Client: The target is bovine mitochondrial adrenodoxin: SSSEDKITVHFINRDGETLTTKGKIGDSLLDVVVQNNLDIDGFGACEGTLACSTCHLIFEQHIFEKLEAITDEENDMLDLAYGLTDRSRLGCQICLTKAMDNMTVRVPDAVSDARESIDMGMNSSKIE

The starting antibody Fv, with its heavy chain (HC) and light chain (LC) each numbered sequentially, is: VH: QVQLQESGPGLVKPSQTLSLTCSFSGFLLSILGMAVGWIRQPSGKGLEWLAYIYYNDRKRYNPSLKSRLTISKDTSKNQVSLKITSVTAADTAVYFCARGISGDIDYWGQGTLVTVSS VL: DIQMTQSTSSLSASVGDRVTITCRASQRIDKYLAWYQQKPGKAVKLLIYYASSLLSGVPSRFSGSGSGTDYTLTISSLQQEDFATYFCQQVFQRPLTFGQGTKLEIK

The two are predicted to dock like this:
Amino acid sequence: SSSEDKITVHFINRDGETLTTKGKIGDSLLDVVVQNNLDIDGFGACEGTLACSTCHLIFEQHIFEKLEAITDEENDMLDLAYGLTDRSRLGCQICLTKAMDNMTVRVPDAVSDARESIDMGMNSSKIE
Amino acid sequence: QVQLQESGPGLVKPSQTLSLTCSFSGFLLSILGMAVGWIRQPSGKGLEWLAYIYYNDRKRYNPSLKSRLTISKDTSKNQVSLKITSVTAADTAVYFCARGISGDIDYWGQGTLVTVSS
Amino acid sequence: DIQMTQSTSSLSASVGDRVTITCRASQRIDKYLAWYQQKPGKAVKLLIYYASSLLSGVPSRFSGSGSGTDYTLTISSLQQEDFATYFCQQVFQRPLTFGQGTKLEIK
Repeated sequence: SSSEDKITVHFINRDGETLTTKGKIGDSLLDVVVQNNLDIDGFGACEGTLACSTCHLIFEQHIFEKLEAITDEENDMLDLAYGLTDRSRLGCQICLTKAMDNMTVRVPDAVSDARESIDMGMNSSKIE
Repeated sequence: QVQLQESGPGLVKPSQTLSLTCSFSGFLLSILGMAVGWIRQPSGKGLEWLAYIYYNDRKRYNPSLKSRLTISKDTSKNQVSLKITSVTAADTAVYFCARGISGDIDYWGQGTLVTVSS
Repeated sequence: DIQMTQSTSSLSASVGDRVTITCRASQRIDKYLAWYQQKPGKAVKLLIYYASSLLSGVPSRFSGSGSGTDYTLTISSLQQEDFATYFCQQVFQRPLTFGQGTKLEIK
């Protein structure tokens, strides 16, 4: 029998293009990007060593809730990522499971002005 | 409008503990991705990052000074404090409070001079 | 630790000049670089993040470029208020480290 149990993952790239590919259960999302030669510029620069934040991905809420708890080491690097959200993780730290079949992950836009969005949100969320 | 203001002792004797307070307004430290911390600049020298405290209560220190640094926050007062133990003349510097997002420092305080002298 | 080097500590220039300030990292920092302006008695200002992204409210005469280890800040037509010290900072990994600064002076 096949020892491979593959699932489908959809990556929404920075330009809005969806890159659909298959990955083996147990592989990290970085492994999926590298092994399938996905055209995501600058992704995984430190090759999964937690020396950078370039494998930052944004997950669907229902997937995010079931991910293993973030470690201090991953948090340290994620704090330096542009485009941080409450559903953000480093893809090199997230390994595929069966429950992730057909999930969509989004590559954040590193050149967007996230500061303007944060400051506007603060102003609109202030409570008197 | 975002503002940060440092408060410190001006003069500290060698071997004592230096205590600094940053009072900030115009933002909440609890907002995702937010950090507040401290940078220093000795006279005529470069900038040195000292410590950040993050929205999720994590604290990070410059490893070269980690054993002497303690950062803390008081969210009810919108304040972040830094203590440096066992000070020497090498700790004489202007100390800046800083707001960090993604590591970038988008707002700085005016700075407060601390002189270590007997 | 990543060392940041600004090879020029002081530059003299006149109003209207085009000025370029350089910054080099001891290892690749992949555009995780910020530029700051410091004037005596004033709060330090962030000008550019992610190597080339201009912070809202910063005049368009400022621009940044570079990749890998080599980065530049350019002021296309120098104004009186631009005389200051300029620092780069890598934000790729901790400890967050700064260049030693380049002081831009009136010729």

Consultant: All structures and binding outcomes here are computed predictions, not experimental measurements.

Client: What does HC L32→Y + HC R58→H do?

Consultant: It is predicted to diminish binding, so the starting design remains the reference. HC Y32 keeps the leucine's contacts with target L84, T85 and D86 and adds a hydrogen bond to the T85 backbone. In CDR-H2, however, histidine reaches target N75 but lacks the arginine's salt bridges to D76 and D79. Losing charge beside this acidic helix is a likely cost, though neither mutation is tested alone.

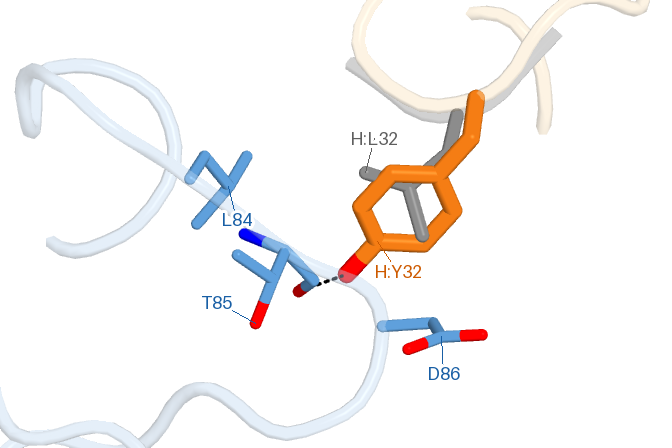
HC L32→Y beside target L84, T85 and D86, with the old side chain gray, the new one orange and target residues blue. The close-ups each come from a single predicted structure, whose polar contacts are dashed; only those that persist from model to model count as bonds in the text.

Client: How about HC F27→N + LC L55→Y?

Consultant: This variant ranks lower and is dropped. In CDR-H1, asparagine hydrogen-bonds to the backbone of target E128, where phenylalanine has no stable contact. Either residue at LC 55 only grazes target R115. Elsewhere, HC L32 loses target T85 and D86, and HC R99 loses its salt bridge to target D119, which may outweigh the new bond.

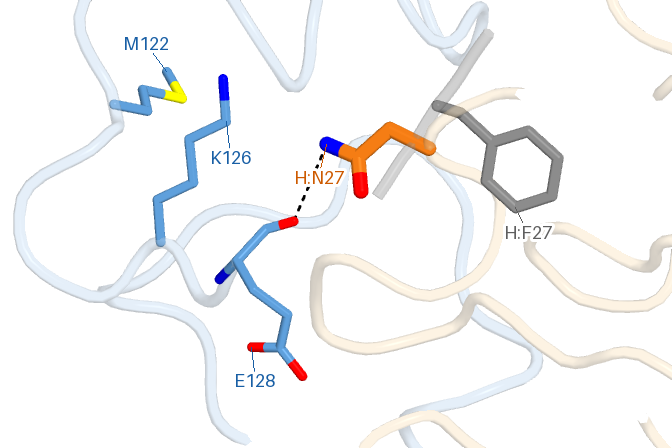
HC F27→N with target M122, K126 and E128.

Client: And LC R94→W?

Consultant: It is predicted to boost binding and becomes the reference. This CDR-L3 position gives up a salt bridge to target D79, keeps its hydrogen bond to the D76 backbone, and now rests against L80. Nearby, LC F92 gains contact with target A45, and LC Q93 bonds to the backbone of target A51. Tryptophan probably suits the site because it combines a hydrogen-bond donor with a broad nonpolar face.

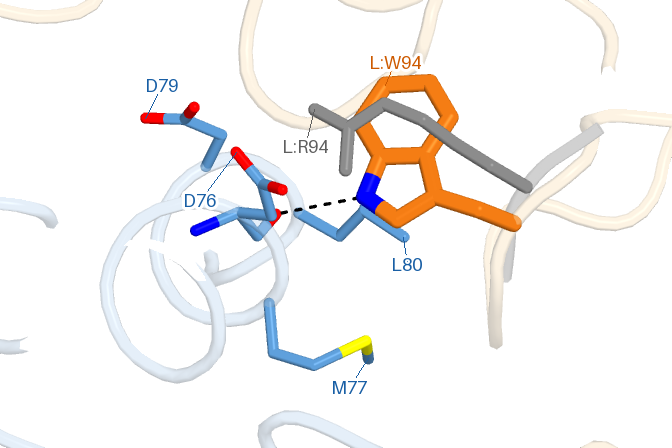
LC R94→W with target D76, M77, D79 and L80.

Client: What happens with LC S53→E?

Consultant: It is predicted to be neutral, and the reference stands. The longer glutamate in CDR-L2 lies against target V111, which serine hardly reaches. LC Y50 loses its own contact with that valine, so one contact may simply replace another.

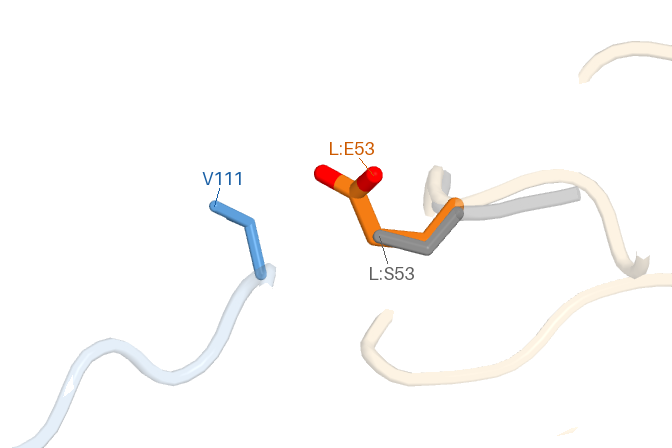
LC S53→E beside target V111.

Client: What about HC N56→R + LC D30→A?

Consultant: The pair ranks slightly higher and is carried forward. HC N56 only brushes target N75, and arginine finds no lasting partner in this model. In CDR-L1, aspartate skims target A45, while alanine skims A45 and T54. These contacts do not explain the small gain. A more positive binder might suit this acidic target, but neither mutation can be credited alone.

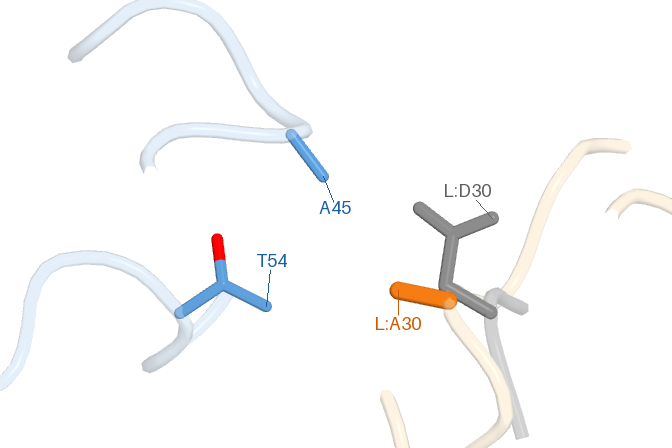
LC D30→A with target A45 and T54.

Client: How does HC S30→W + LC W94→R fare?

Consultant: It is predicted to be strongly deleterious and is discarded. HC S30 has a marginal contact with target I127, and tryptophan there holds none. LC R94 keeps the backbone bond to target D76 and the contact with L80, and adds a salt bridge to D76. Meanwhile, HC R58 loses its own bridge to that aspartate and its contact with target N75. The arginines may compete, although the heavy-chain mutation could also contribute.

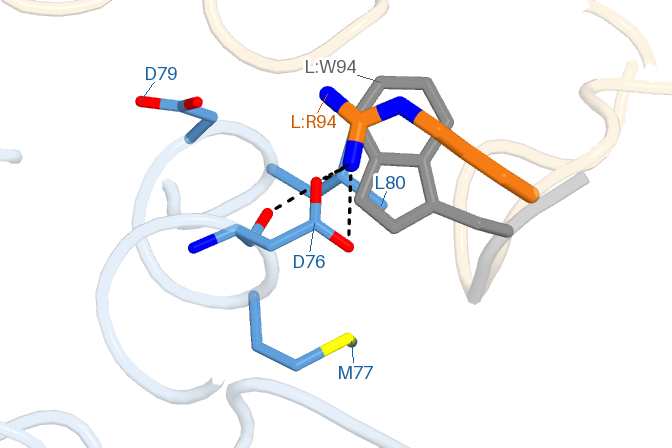
LC W94→R with target D76, M77, D79 and L80.

Client: What comes of HC I31→T + HC R60→H?

Consultant: This variant outperforms the reference in silico and replaces it. HC T31 sits against target I118, as isoleucine does. In CDR-H2, histidine stays against target D76 but exchanges the salt bridge for a hydrogen bond to D79. HC R58 gains a salt bridge and a backbone hydrogen bond with target D72, and HC Y54 bonds to the backbone of target D79. The shorter histidine may let the loop settle along the acidic helix, but the gain belongs to the pair.

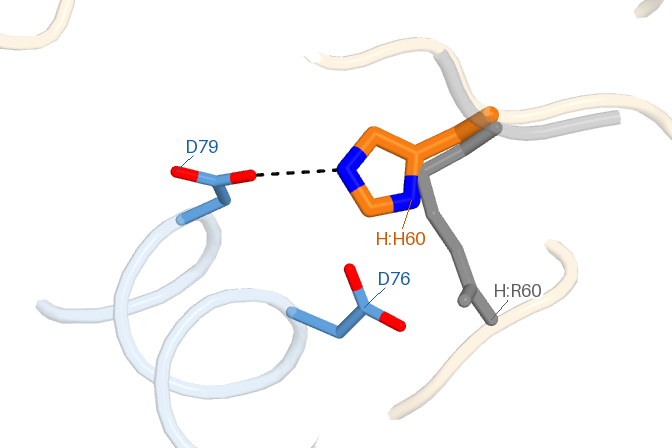
HC R60→H with target D76 and D79.

Client: And HC L28→P + LC W94→R?

Consultant: It is computed to be unfavorable, so neither mutation is kept. Proline at HC 28 touches target M122, as leucine does. LC R94 retains target L80 and the D76 backbone bond, but no longer packs against D76, and HC R58 loses its salt bridge to target D79. Both variants restoring this arginine disturb CDR-H2, which suggests that tryptophan offers more than merely reaching the target's leucine.

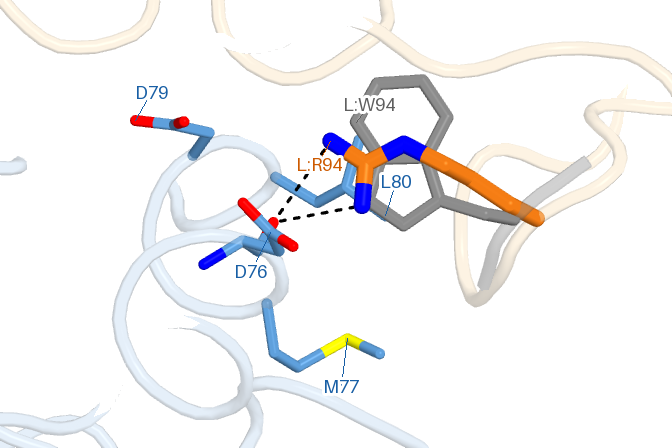
LC W94→R beside target D76, M77, D79 and L80.

Client: What is the result for HC Y54→N + LC Q93→T?

Consultant: It ranks about level with the reference and is not adopted. HC N54 hydrogen-bonds to target D79, replacing the tyrosine's packing and backbone bond there. LC T93 preserves the glutamine's bond to the backbone of target A51. Smaller polar residues seem able to do similar work, at least together.

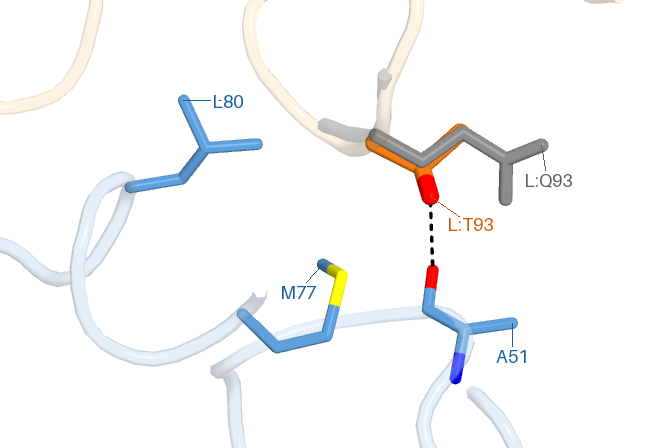
LC Q93→T with target A51, M77 and L80.

Client: How about HC S30→N + HC S102→N?

Consultant: The pair underperforms in silico, leaving the reference unchanged. Neither residue at HC 30 holds a contact. In CDR-H3, N102 keeps the serine's backbone bond to target A81 and its contact with Y82, and also presses against A81. Elsewhere, HC T31 loses target I118, and HC R58 loses its bridge to target D72. Extra bulk may shift the fit, but the local contacts do not show the cause.

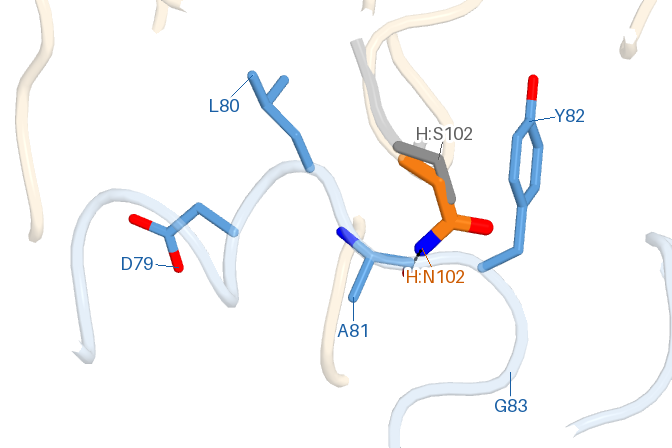
HC S102→N with target D79, L80, A81, Y82 and G83.

Client: What does HC T31→R do?

Consultant: It is predicted to be neutral, so threonine stays. Arginine lies against target I118 just as threonine does. New CDR-H1 contacts with target S125 come alongside losses, including the bridge from HC R99 to target D119. The position appears to tolerate quite different side chains.

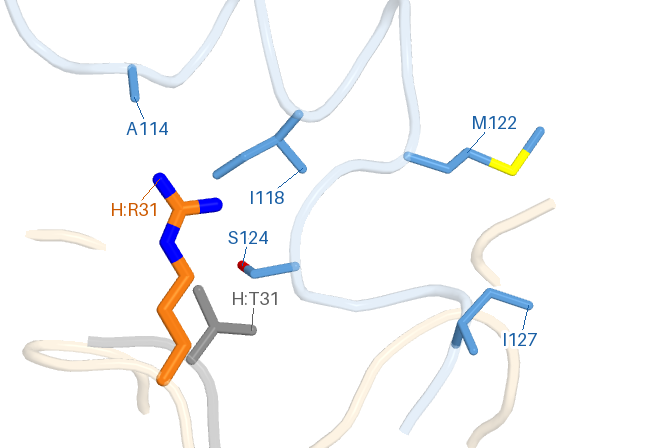
HC T31→R with target A114, I118, M122, S124 and I127.

Client: And HC G103→L?

Consultant: It is predicted to diminish binding, and glycine is retained. This CDR-H3 glycine only grazes target D79 and L80. Leucine packs against target L80, but LC L96 loses that same contact, and HC S102 no longer rests on target Y82. The added side chain probably displaces its neighbors, or the loop may need glycine's backbone freedom.

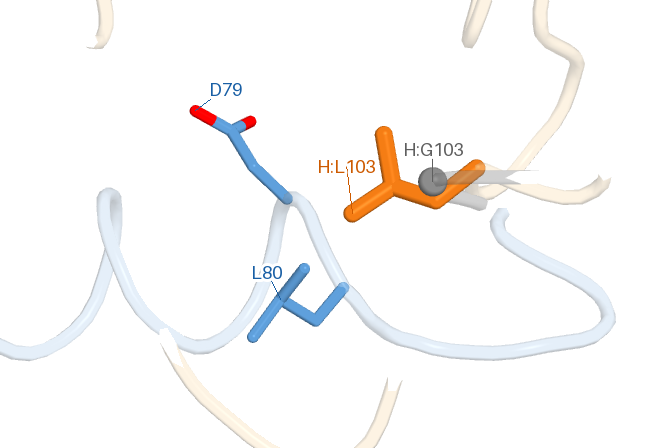
HC G103→L with target D79 and L80.

Client: What happens with HC R56→S?

Consultant: It ranks about the same, and arginine stays. In the current reference, HC R56 hydrogen-bonds to target N75, whereas serine has no stable partner. HC R58 also lets go of target D72. Those interactions appear dispensable, or are offset by gains such as a bond from HC Y107 to target R115.

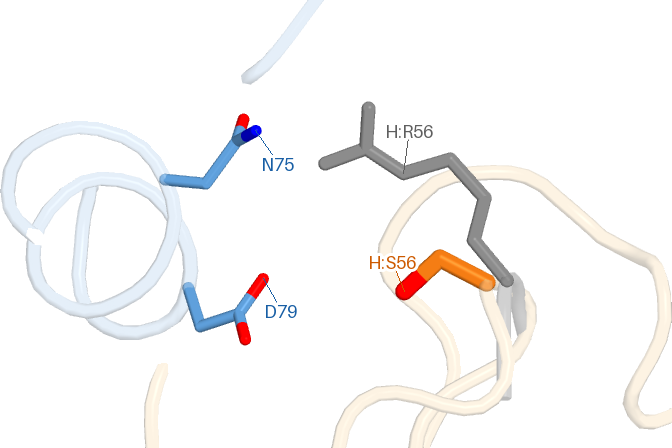
HC R56→S with target N75 and D79.

Client: How does HC S30→R fare?

Consultant: It is predicted to be neutral and is not carried forward. Serine makes no persistent contact, and arginine only brushes target N123, S124 and I127. Other contacts form with the target's C-terminal tail while HC R58 again loses target D72, with no evident net benefit.

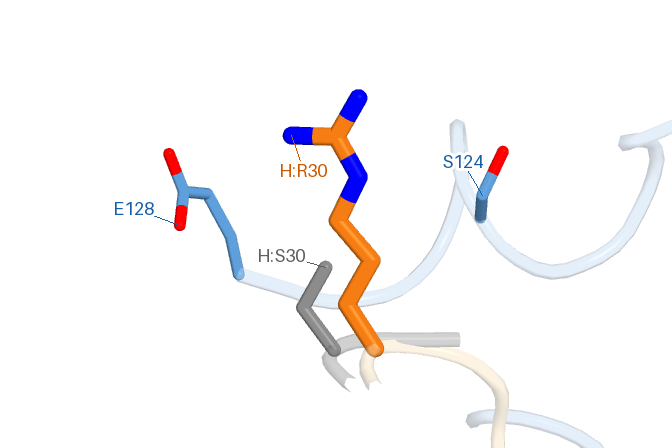
HC S30→R with target S124 and E128.

Client: Which design is best overall?

Consultant: The one carrying HC I31→T + HC N56→R + HC R60→H + LC D30→A + LC R94→W. It ranks far higher than the start, and its interface is predicted with confidence. Its sequence is: VH: QVQLQESGPGLVKPSQTLSLTCSFSGFLLSTLGMAVGWIRQPSGKGLEWLAYIYYRDRKHYNPSLKSRLTISKDTSKNQVSLKITSVTAADTAVYFCARGISGDIDYWGQGTLVTVSS VL: DIQMTQSTSSLSASVGDRVTITCRASQRIAKYLAWYQQKPGKAVKLLIYYASSLLSGVPSRFSGSGSGTDYTLTISSLQQEDFATYFCQQVFQWPLTFGQGTKLEIK

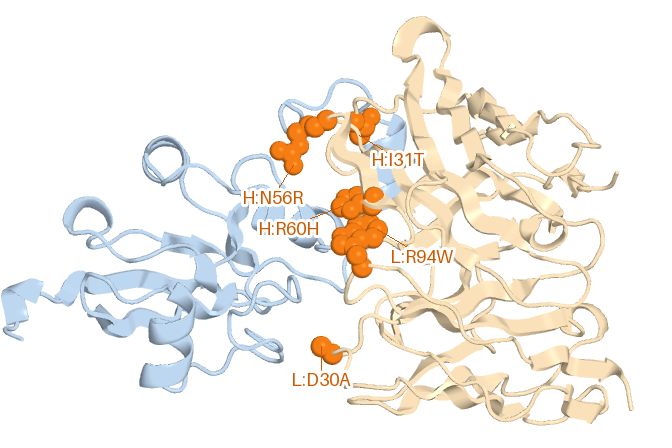
The whole final complex, with the target pale blue, the binder pale orange and side chains that differ from the start as orange spheres.

Client: What does this target want from a binder?

Consultant: The predictions favor tryptophan at LC 94, packing against target L80 while donating a hydrogen bond to the D76 backbone. It is the only gain isolated by a single mutation. Along the target's acidic D72, D76 and D79, they favor arginine at HC 58, supported by hydrogen-bonding residues at HC 54 and HC 60. Histidine at the latter is favored in combination with HC T31.

In the models, target Y82 is surrounded by LC Y32, Y49 and Y50, together with HC S102 and D104. HC D104 and D106 pair with target R115, and HC R99 with target D119, while HC L32 covers target L84 to D86. Those tyrosines and charged residues are never mutated, so their importance is inferred from contacts alone.

The predictions also favor a compact CDR-H3, with glycine at HC 103 and, less certainly, serine at HC 102. They argue against arginine at LC 94 despite the nearby acids, against bulk that displaces existing packing, and against counting on new contacts with the target's C-terminal tail.